Engineer: How does a small protein grip a helix whose exposed aromatic and aliphatic side chains lie among charges and amides? That is the problem at this site on an M67 family metallopeptidase from Cohnella.

The target sequence, possibly a single domain, is MSNVMSVKLAQQMNNDLIAACRSRLPQEACGVIYGKKSESGETLIPDGFSLVRNVSSSANDSFAFDRNDWIAACYEAQKNQRHIVGVFHSHPAGTCAPSVRDEQALVPWESYWIVGFAGPHPNTAVFKHTGDEWIPLPLTCVP

The starting minibinder, 90 residues long, is QSSNNSYTLKIDGNGEERRFDSDEELARFLLDIVNRARNASEEEKEKLAKDLGFKSAESLDRFVSILGPDEDEDGVKDILDFLEELYRLV

Structure prediction before any mutation:
Amino acid sequence: MSNVMSVKLAQQMNNDLIAACRSRLPQEACGVIYGKKSESGETLIPDGFSLVRNVSSSANDSFAFDRNDWIAACYEAQKNQRHIVGVFHSHPAGTCAPSVRDEQALVPWESYWIVGFAGPHPNTAVFKHTGDEWIPLPLTCVP
Amino acid sequence: QSSNNSYTLKIDGNGEERRFDSDEELARFLLDIVNRARNASEEEKEKLAKDLGFKSAESLDRFVSILGPDEDEDGVKDILDFLEELYRLV
């Protein structure tokens, strides 16, 4: 389980992430979050993301990473000394709460990001997983 | 199953793309990077890093360390195993 307890997110990155996920509607978008942790390891400081093509056979309500895009993201991260600190996906018609299917697709990441498009304004939530449950991480958007 | 994988990576500082038509082709490319970096002088390693689009020789050394094939007889298999471990993460 990660020691992350909160997330400090630049507003522009949140705007860009939402816009990227919107460009894939009505399909679920997915991809990787780059960033670092504070010296204590308790604050996650994201610094970018990359979309990964969703190759799920049911792409409107599930996601699966394209193998090529996943490997390319890993390679680019290493070239640029970036760290993948999370994964994201979107809910085209749902909230940013984890779904039953999301709870079954456990991935060992520092953070799990969900962008929900239910309602007039999209919303981003970030979680960690203890092995048993999804725990929301307080998200502070900063200028 | 996995025999049909193909990859397109941006492999230099100019964003030139290169296609690999199998896991084995990719693994051989990555192993070549590892072997060249391990055998390079610092000057050669700086040039290699630049040519491959790495930030520095230190970035390249870190990449080589993460791939970490043992210096056994089958470095390609080590890298193929690493790629499979990466897929288990997603």
């Amino acid at each position: 389980m990660s020691n992350v307890m909160s997330v400090k997110l630049a507003q522009q990155m949140n705007n860009d992430l939402i816009a990227a996920c919107r460009s894939r509607l009505p399909q679920e978008a997915c991809g990787v979050i780059y960033g670092k942790k504070s010296e204590s390891g308790e604050t996650l400081i994201p610094d970018g993301f990359s979309l990964v093509r969703n190759v799920s056979s049911s792409a409107n309500d599930s996601f699966a990473f394209d193998r090529n895009d996943w490997i390319a993201a890993c390679y680019e991260a290493q070239k640029n000394q970036r760290h993948i600190v999370g994964v994201f996906h979107s809910h085209p018609a749902g909230t940013c709460a984890p779904s039953v299917r999301d709870e079954q697709a456990l991935v060992p990441w520092e953070s799990y990001w969900i962008v929900g498009f239910a309602g007039p304004h999209p919303n981003t939530a970030v979680f960690k997983h203890t092995g048993d449950e999804w725990i929301p991480l307080p998200l502070t958007c900063v200028p | 199953q996995s025999s049909n994988n193909s990859y397109t990576l941006k492999i230099d500082g100019n964003g030139e793309e290169r296609r690999f038509d199998s896991d084995e082709e990719l693994a051989r490319f990555l192993l070549d990077i590892v072997n060249r970096a391990r055998n390079a002088s610092e000057e050669e390693k700086e040039k290699l890093a630049k040519d491959l689009g790495f930030k520095s020789a230190e970035s390249l050394d870190r990449f080589v360390s993460i791939l970490g094939p043992d210096e056994d007889e089958d470095g390609v298999k080590d890298i193929l195993d690493f790629l499979e471990e990466l897929y288990r993460l997603v």

Analyst: Every structure and binding outcome here is a computational estimate, and none has been measured. The binder's first strand lays Tyr7 and Leu9 against target Ile71. Binder Phe54 and Phe63 meet target Tyr75, while binder Leu86, Leu89 and Val90 gather around target Trp70.

Engineer: What does Y7G+Y87L do?

Analyst: Computed binding goes down sharply. Binder Tyr7 lies against target Asn68 and Ile71, and Tyr87, in the binder's fourth helix, against target Arg67 and Ile71. The mutant has no reliable placement. Removing both rings probably uncovers Ile71, though the two effects cannot be separated.

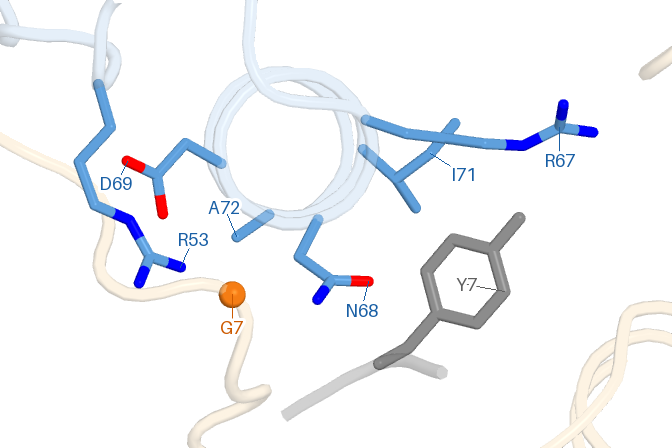
Y7G near target Asn68 and Ile71, with the old side chain gray, the new residue orange and target residues blue. The close-ups each come from a single predicted structure, whose polar contacts are dashed; the discussion ignores those that don't recur across predictions.

Engineer: What about D23T?

Analyst: The modelled interface deteriorates badly. Asp23, in the binder's first helix, has no consistent contact with the target, so contacts do not explain why the threonine mutant cannot be placed with confidence.

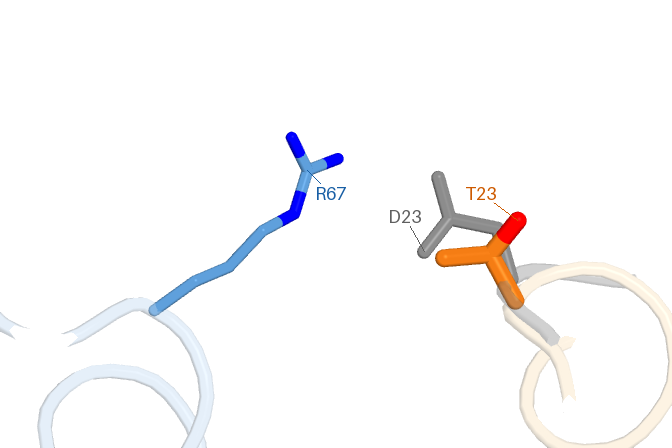
D23T, shown with target Arg67.

Engineer: And S2D+Y7D?

Analyst: The modelled interaction gets much weaker, with no dependable binding geometry. Binder Ser2 is a loop residue with no lasting contact, so suspicion falls on position 7, where a short, charged side chain replaces the ring against target Ile71. Neither substitution is isolated, however.

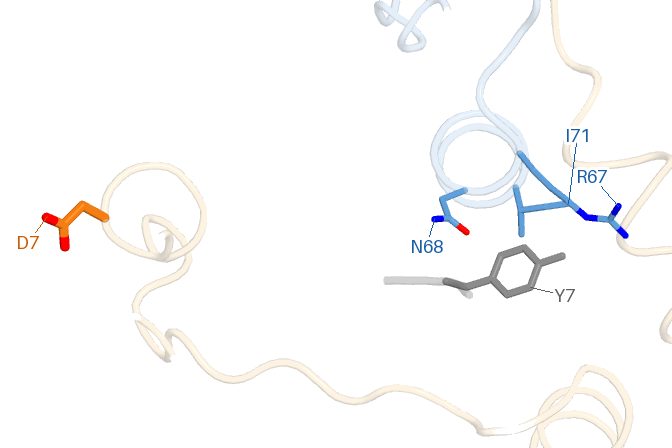
Y7D, shown with target Arg67, Asn68 and Ile71.

Engineer: How does I11L+L89F fare?

Analyst: Computed binding drops steeply. Binder Ile11, in a loop, only grazes target Tyr75. Leu89, in the fourth helix, rests on target Trp70 and has a backbone hydrogen bond with target Trp109. The mutant's position is uncertain. Both substitutions stay hydrophobic, which suggests a problem of shape at one or both sites.

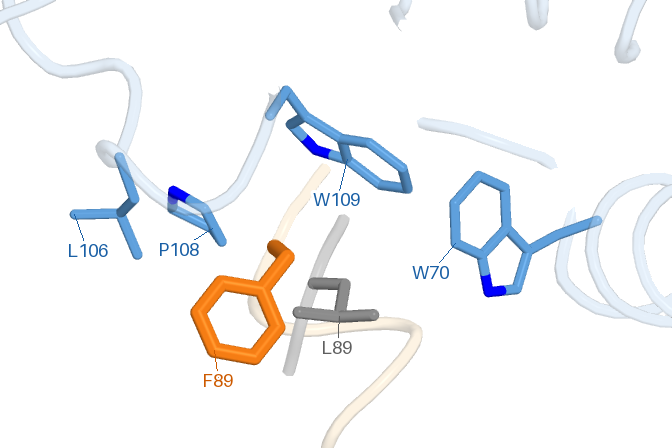
L89F, shown with target Trp70, Pro108 and Trp109.

Engineer: What happens with K10Q?

Analyst: Computed binding stays about level. Either residue at this strand position makes a backbone hydrogen bond with target Lys79, so the side chain seems to matter little. The starting design remains the running best.

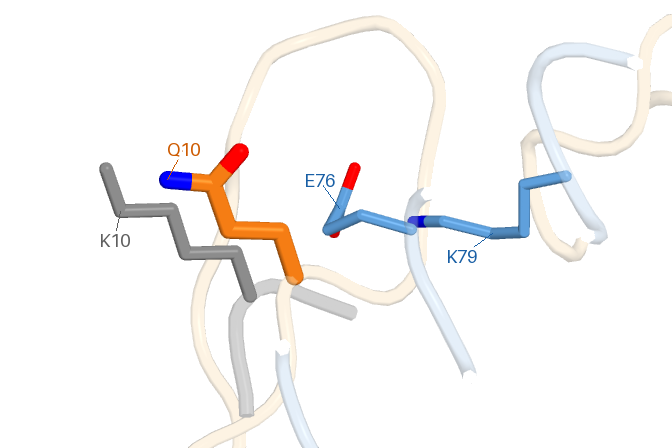
K10Q, shown with target Glu76 and Lys79.

Engineer: And with F54S+L86M?

Analyst: The modelled interface deteriorates severely, leaving no trustworthy arrangement. Binder Phe54 reaches from a loop to target Tyr75 and Lys79, while Leu86, in the fourth helix, fits against target Trp70, Ile71 and Cys74. Serine gives up a broad nonpolar face and methionine is more flexible than leucine. Either could be responsible.

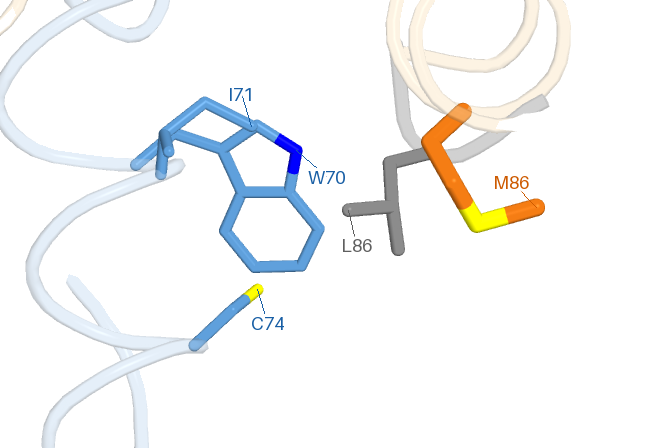
L86M, shown with target Trp70, Ile71 and Cys74.

Engineer: What does S59A do?

Analyst: The modelled interaction gets stronger, and this mutant becomes the running best. Ser59, in the binder's third helix, touches target Gln81 and hydrogen-bonds to it. Alanine keeps the contact without the bond. An exposed hydrogen bond competes with water and may be worth little, whereas alanine's preference for helices may steady this segment.

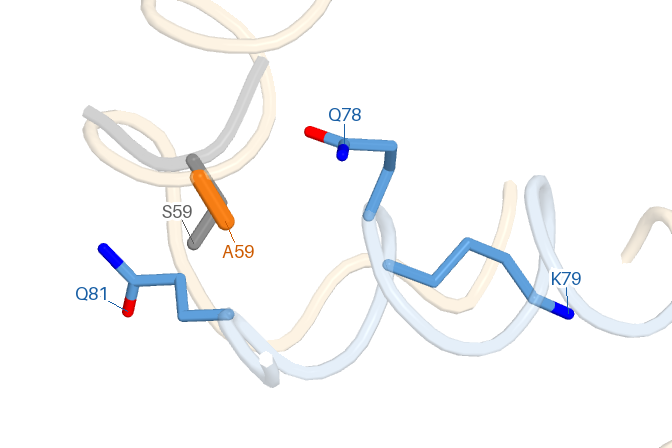
S59A, shown with target Gln78, Lys79 and Gln81.

Engineer: With Ala59 carried forward, what about S6D?

Analyst: Computed binding falls a long way. Binder Ser6, in the opening loop, merely brushes target Asn68, yet the mutant has no convincing placement. The new charge might disturb the loop, but so faint a contact offers little explanation.

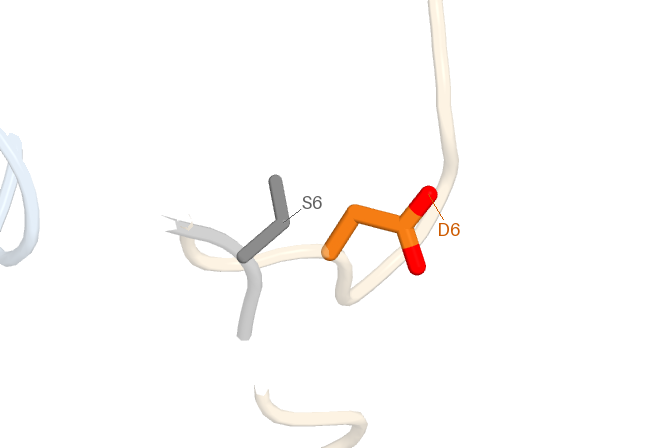
S6D, with no target residue near enough to draw.

Engineer: How about L86T?

Analyst: The modelled interaction gets weaker. Threonine keeps the backbone hydrogen bond with target Trp70 and the contact with Ile71, but now leans on Trp70 and loses Cys74. A shorter, partly polar side chain probably fills this hydrophobic patch less well, and its branching is less suited to a helix.

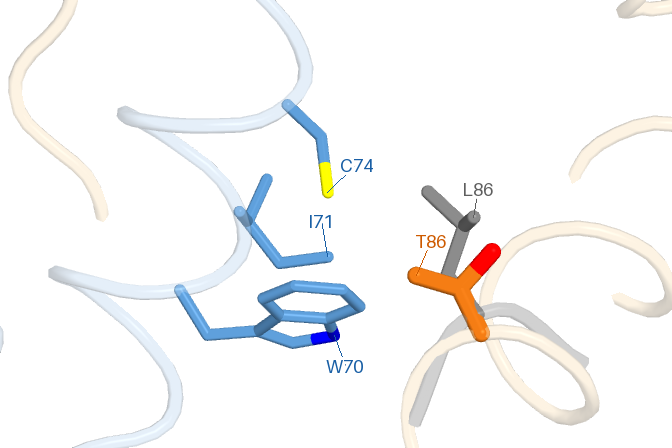
L86T, shown with target Trp70, Ile71 and Cys74.

Engineer: And E58H?

Analyst: The modelled interface is essentially unchanged, so Glu58 stays. In the binder's third helix, glutamate and histidine alike only skim target Gln81, which suggests a peripheral position.

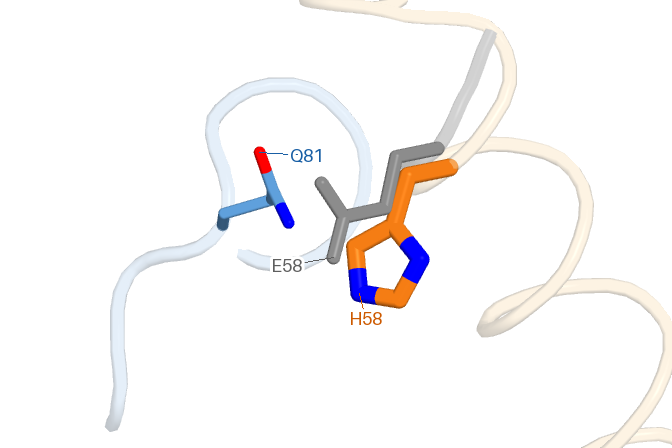
E58H, shown with target Gln81.

Engineer: What comes of Y7N+K55T?

Analyst: Computed binding goes far down, and the mutant cannot be docked reliably. Binder Lys55, in a loop, makes a backbone-to-backbone hydrogen bond with target Lys79 and touches Asn80. Threonine could distort that loop, while asparagine removes the ring against target Ile71. Each mutant lacking Tyr7 fares poorly, but each also carries another substitution.

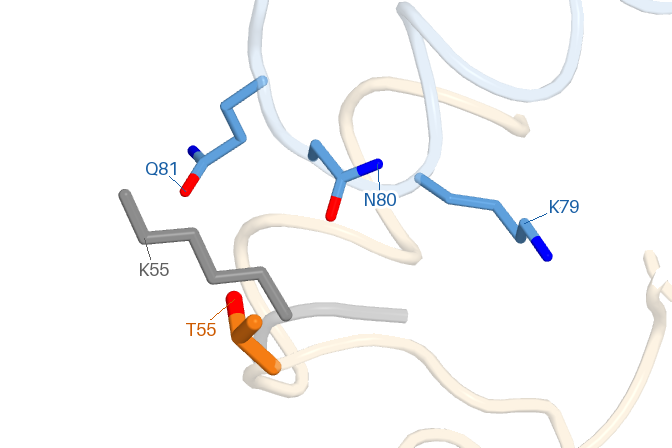
K55T, shown with target Lys79, Asn80 and Gln81.

Engineer: What about L30E?

Analyst: The modelled interaction becomes far weaker, with no settled geometry. Leu30, in the binder's first helix, only just reaches target Tyr75. Losing that touch seems too little to account for the result. More likely, glutamate puts a charge into nonpolar surroundings and upsets the binder's own packing.

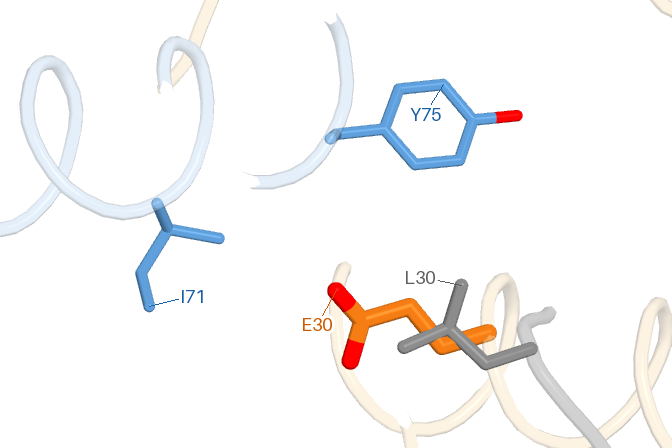
L30E, shown with target Ile71 and Tyr75.

Engineer: How does F54V fare?

Analyst: Computed binding goes down heavily. Binder Phe54 spans target Tyr75 and Lys79, and with valine there is no credible complex. This substitution stands alone, so being hydrophobic is evidently insufficient here. The ring's reach and flat face probably matter.

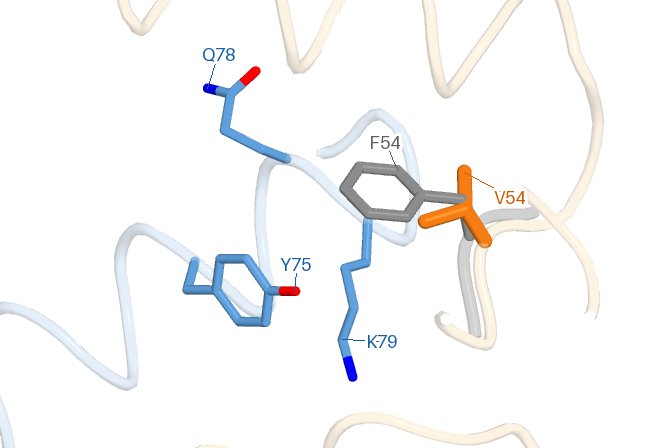
F54V, shown with target Tyr75, Gln78 and Lys79.

Engineer: And N5D+L26Q?

Analyst: The modelled interface deteriorates greatly, and its arrangement becomes uncertain. Binder Asn5, in the opening loop, lightly touches target Arg67, as Leu26 in the first helix does target Ile71. Such marginal contacts explain little, although a polar glutamine might loosen the binder's core.

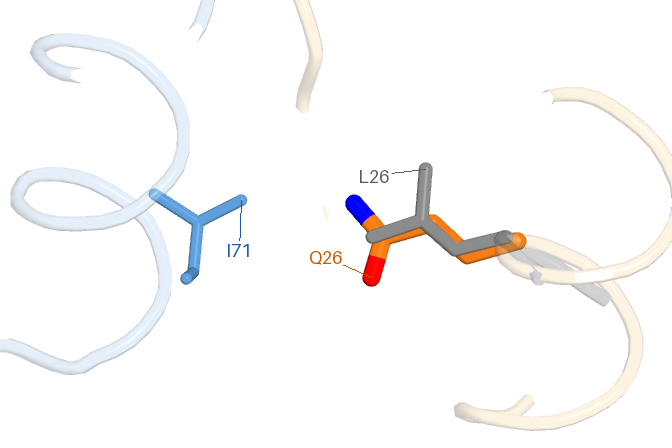
L26Q, shown with target Ile71.

Engineer: What does K10P do?

Analyst: Computed binding holds roughly steady, and Lys10 is retained. The backbone hydrogen bond with target Lys79 survives, and binder Ser56 gains a hydrogen bond to target Gln81 without clear benefit. Proline has no backbone NH, so position 10 presumably bonds through its carbonyl, as lysine and glutamine also can.

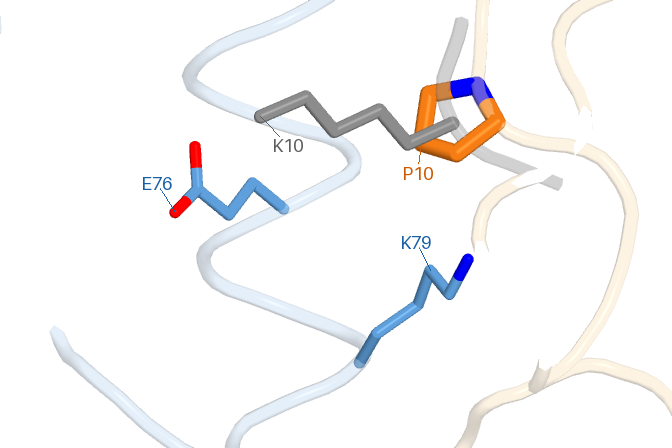
K10P, shown with target Glu76 and Lys79.

Engineer: What happens with L30F+V90I?

Analyst: The modelled interface improves, and both substitutions join the running best. Where binder Leu30 hardly reaches target Tyr75, Phe30 sits against it. At the binder's tail, Ile90 keeps valine's contacts with target Phe65 and Trp70 while offering a little more nonpolar surface. Fuller coverage of these aromatics is a plausible cause, but neither substitution can take the credit alone.

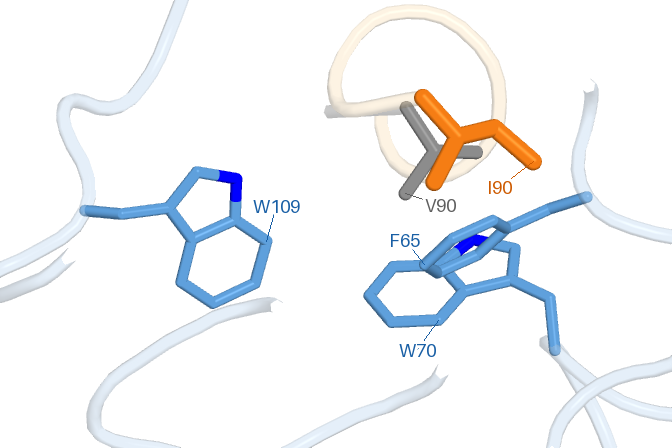
V90I, shown with target Phe65, Trp70 and Trp109.

Engineer: And F30I+F63H?

Analyst: The modelled interaction gets much weaker. Binder Phe30 and Phe63, the latter in the third helix, both press on target Tyr75, and Phe63 also meets target Gln78. The mutant has no reliable placement. Shrinking one side chain and making the other more polar probably breaks up this aromatic cluster, though their shares are unknown.

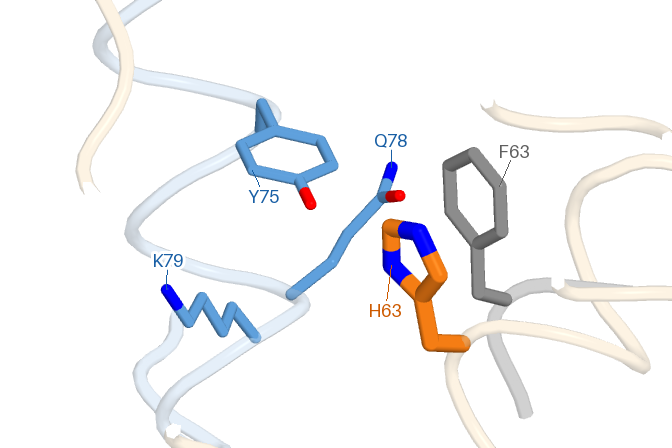
F63H, shown with target Tyr75, Gln78 and Lys79.

Engineer: Which design is best overall?

Analyst: The one carrying L30F+S59A+V90I, whose computed binding is far above the start's and whose interface is predicted with confidence.

Its sequence is QSSNNSYTLKIDGNGEERRFDSDEELARFFLDIVNRARNASEEEKEKLAKDLGFKSAEALDRFVSILGPDEDEDGVKDILDFLEELYRLI

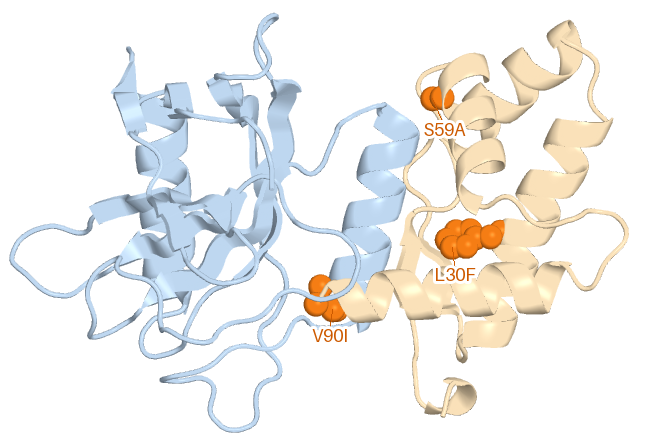
The whole final complex, with the target pale blue, the binder pale orange and the side chains of L30F+S59A+V90I as orange spheres.

Engineer: So what does this target want from a binder?

Analyst: The predictions favor large nonpolar side chains along its exposed helix. Target Tyr75 is surrounded by binder Leu9, Phe29, Phe30, Phe54 and Phe63, with the clearest case for a ring at position 54. Target Ile71 is covered by binder Tyr7, Tyr87 and Leu86, where leucine is preferred to threonine. Target Trp70 takes the binder's aliphatic Leu89 and Ile90.

Backbone hydrogen bonds complete the modelled interface, linking binder Thr8 to target Asn68, Lys10 and Lys55 to target Lys79, Leu86 to target Trp70, and Leu89 to target Trp109. Beside target Gln81, alanine is favored over serine at binder position 59, while positions 10 and 58 tolerate the replacements tried.

The predictions argue against shrinking binder Phe54, putting glutamate at position 30 and, on the evidence of paired substitutions, replacing Tyr7, Phe63, Tyr87 or Leu89. They also warn against assuming that residues with little target contact are free to change, since S6D and D23T each sharply lower computed binding.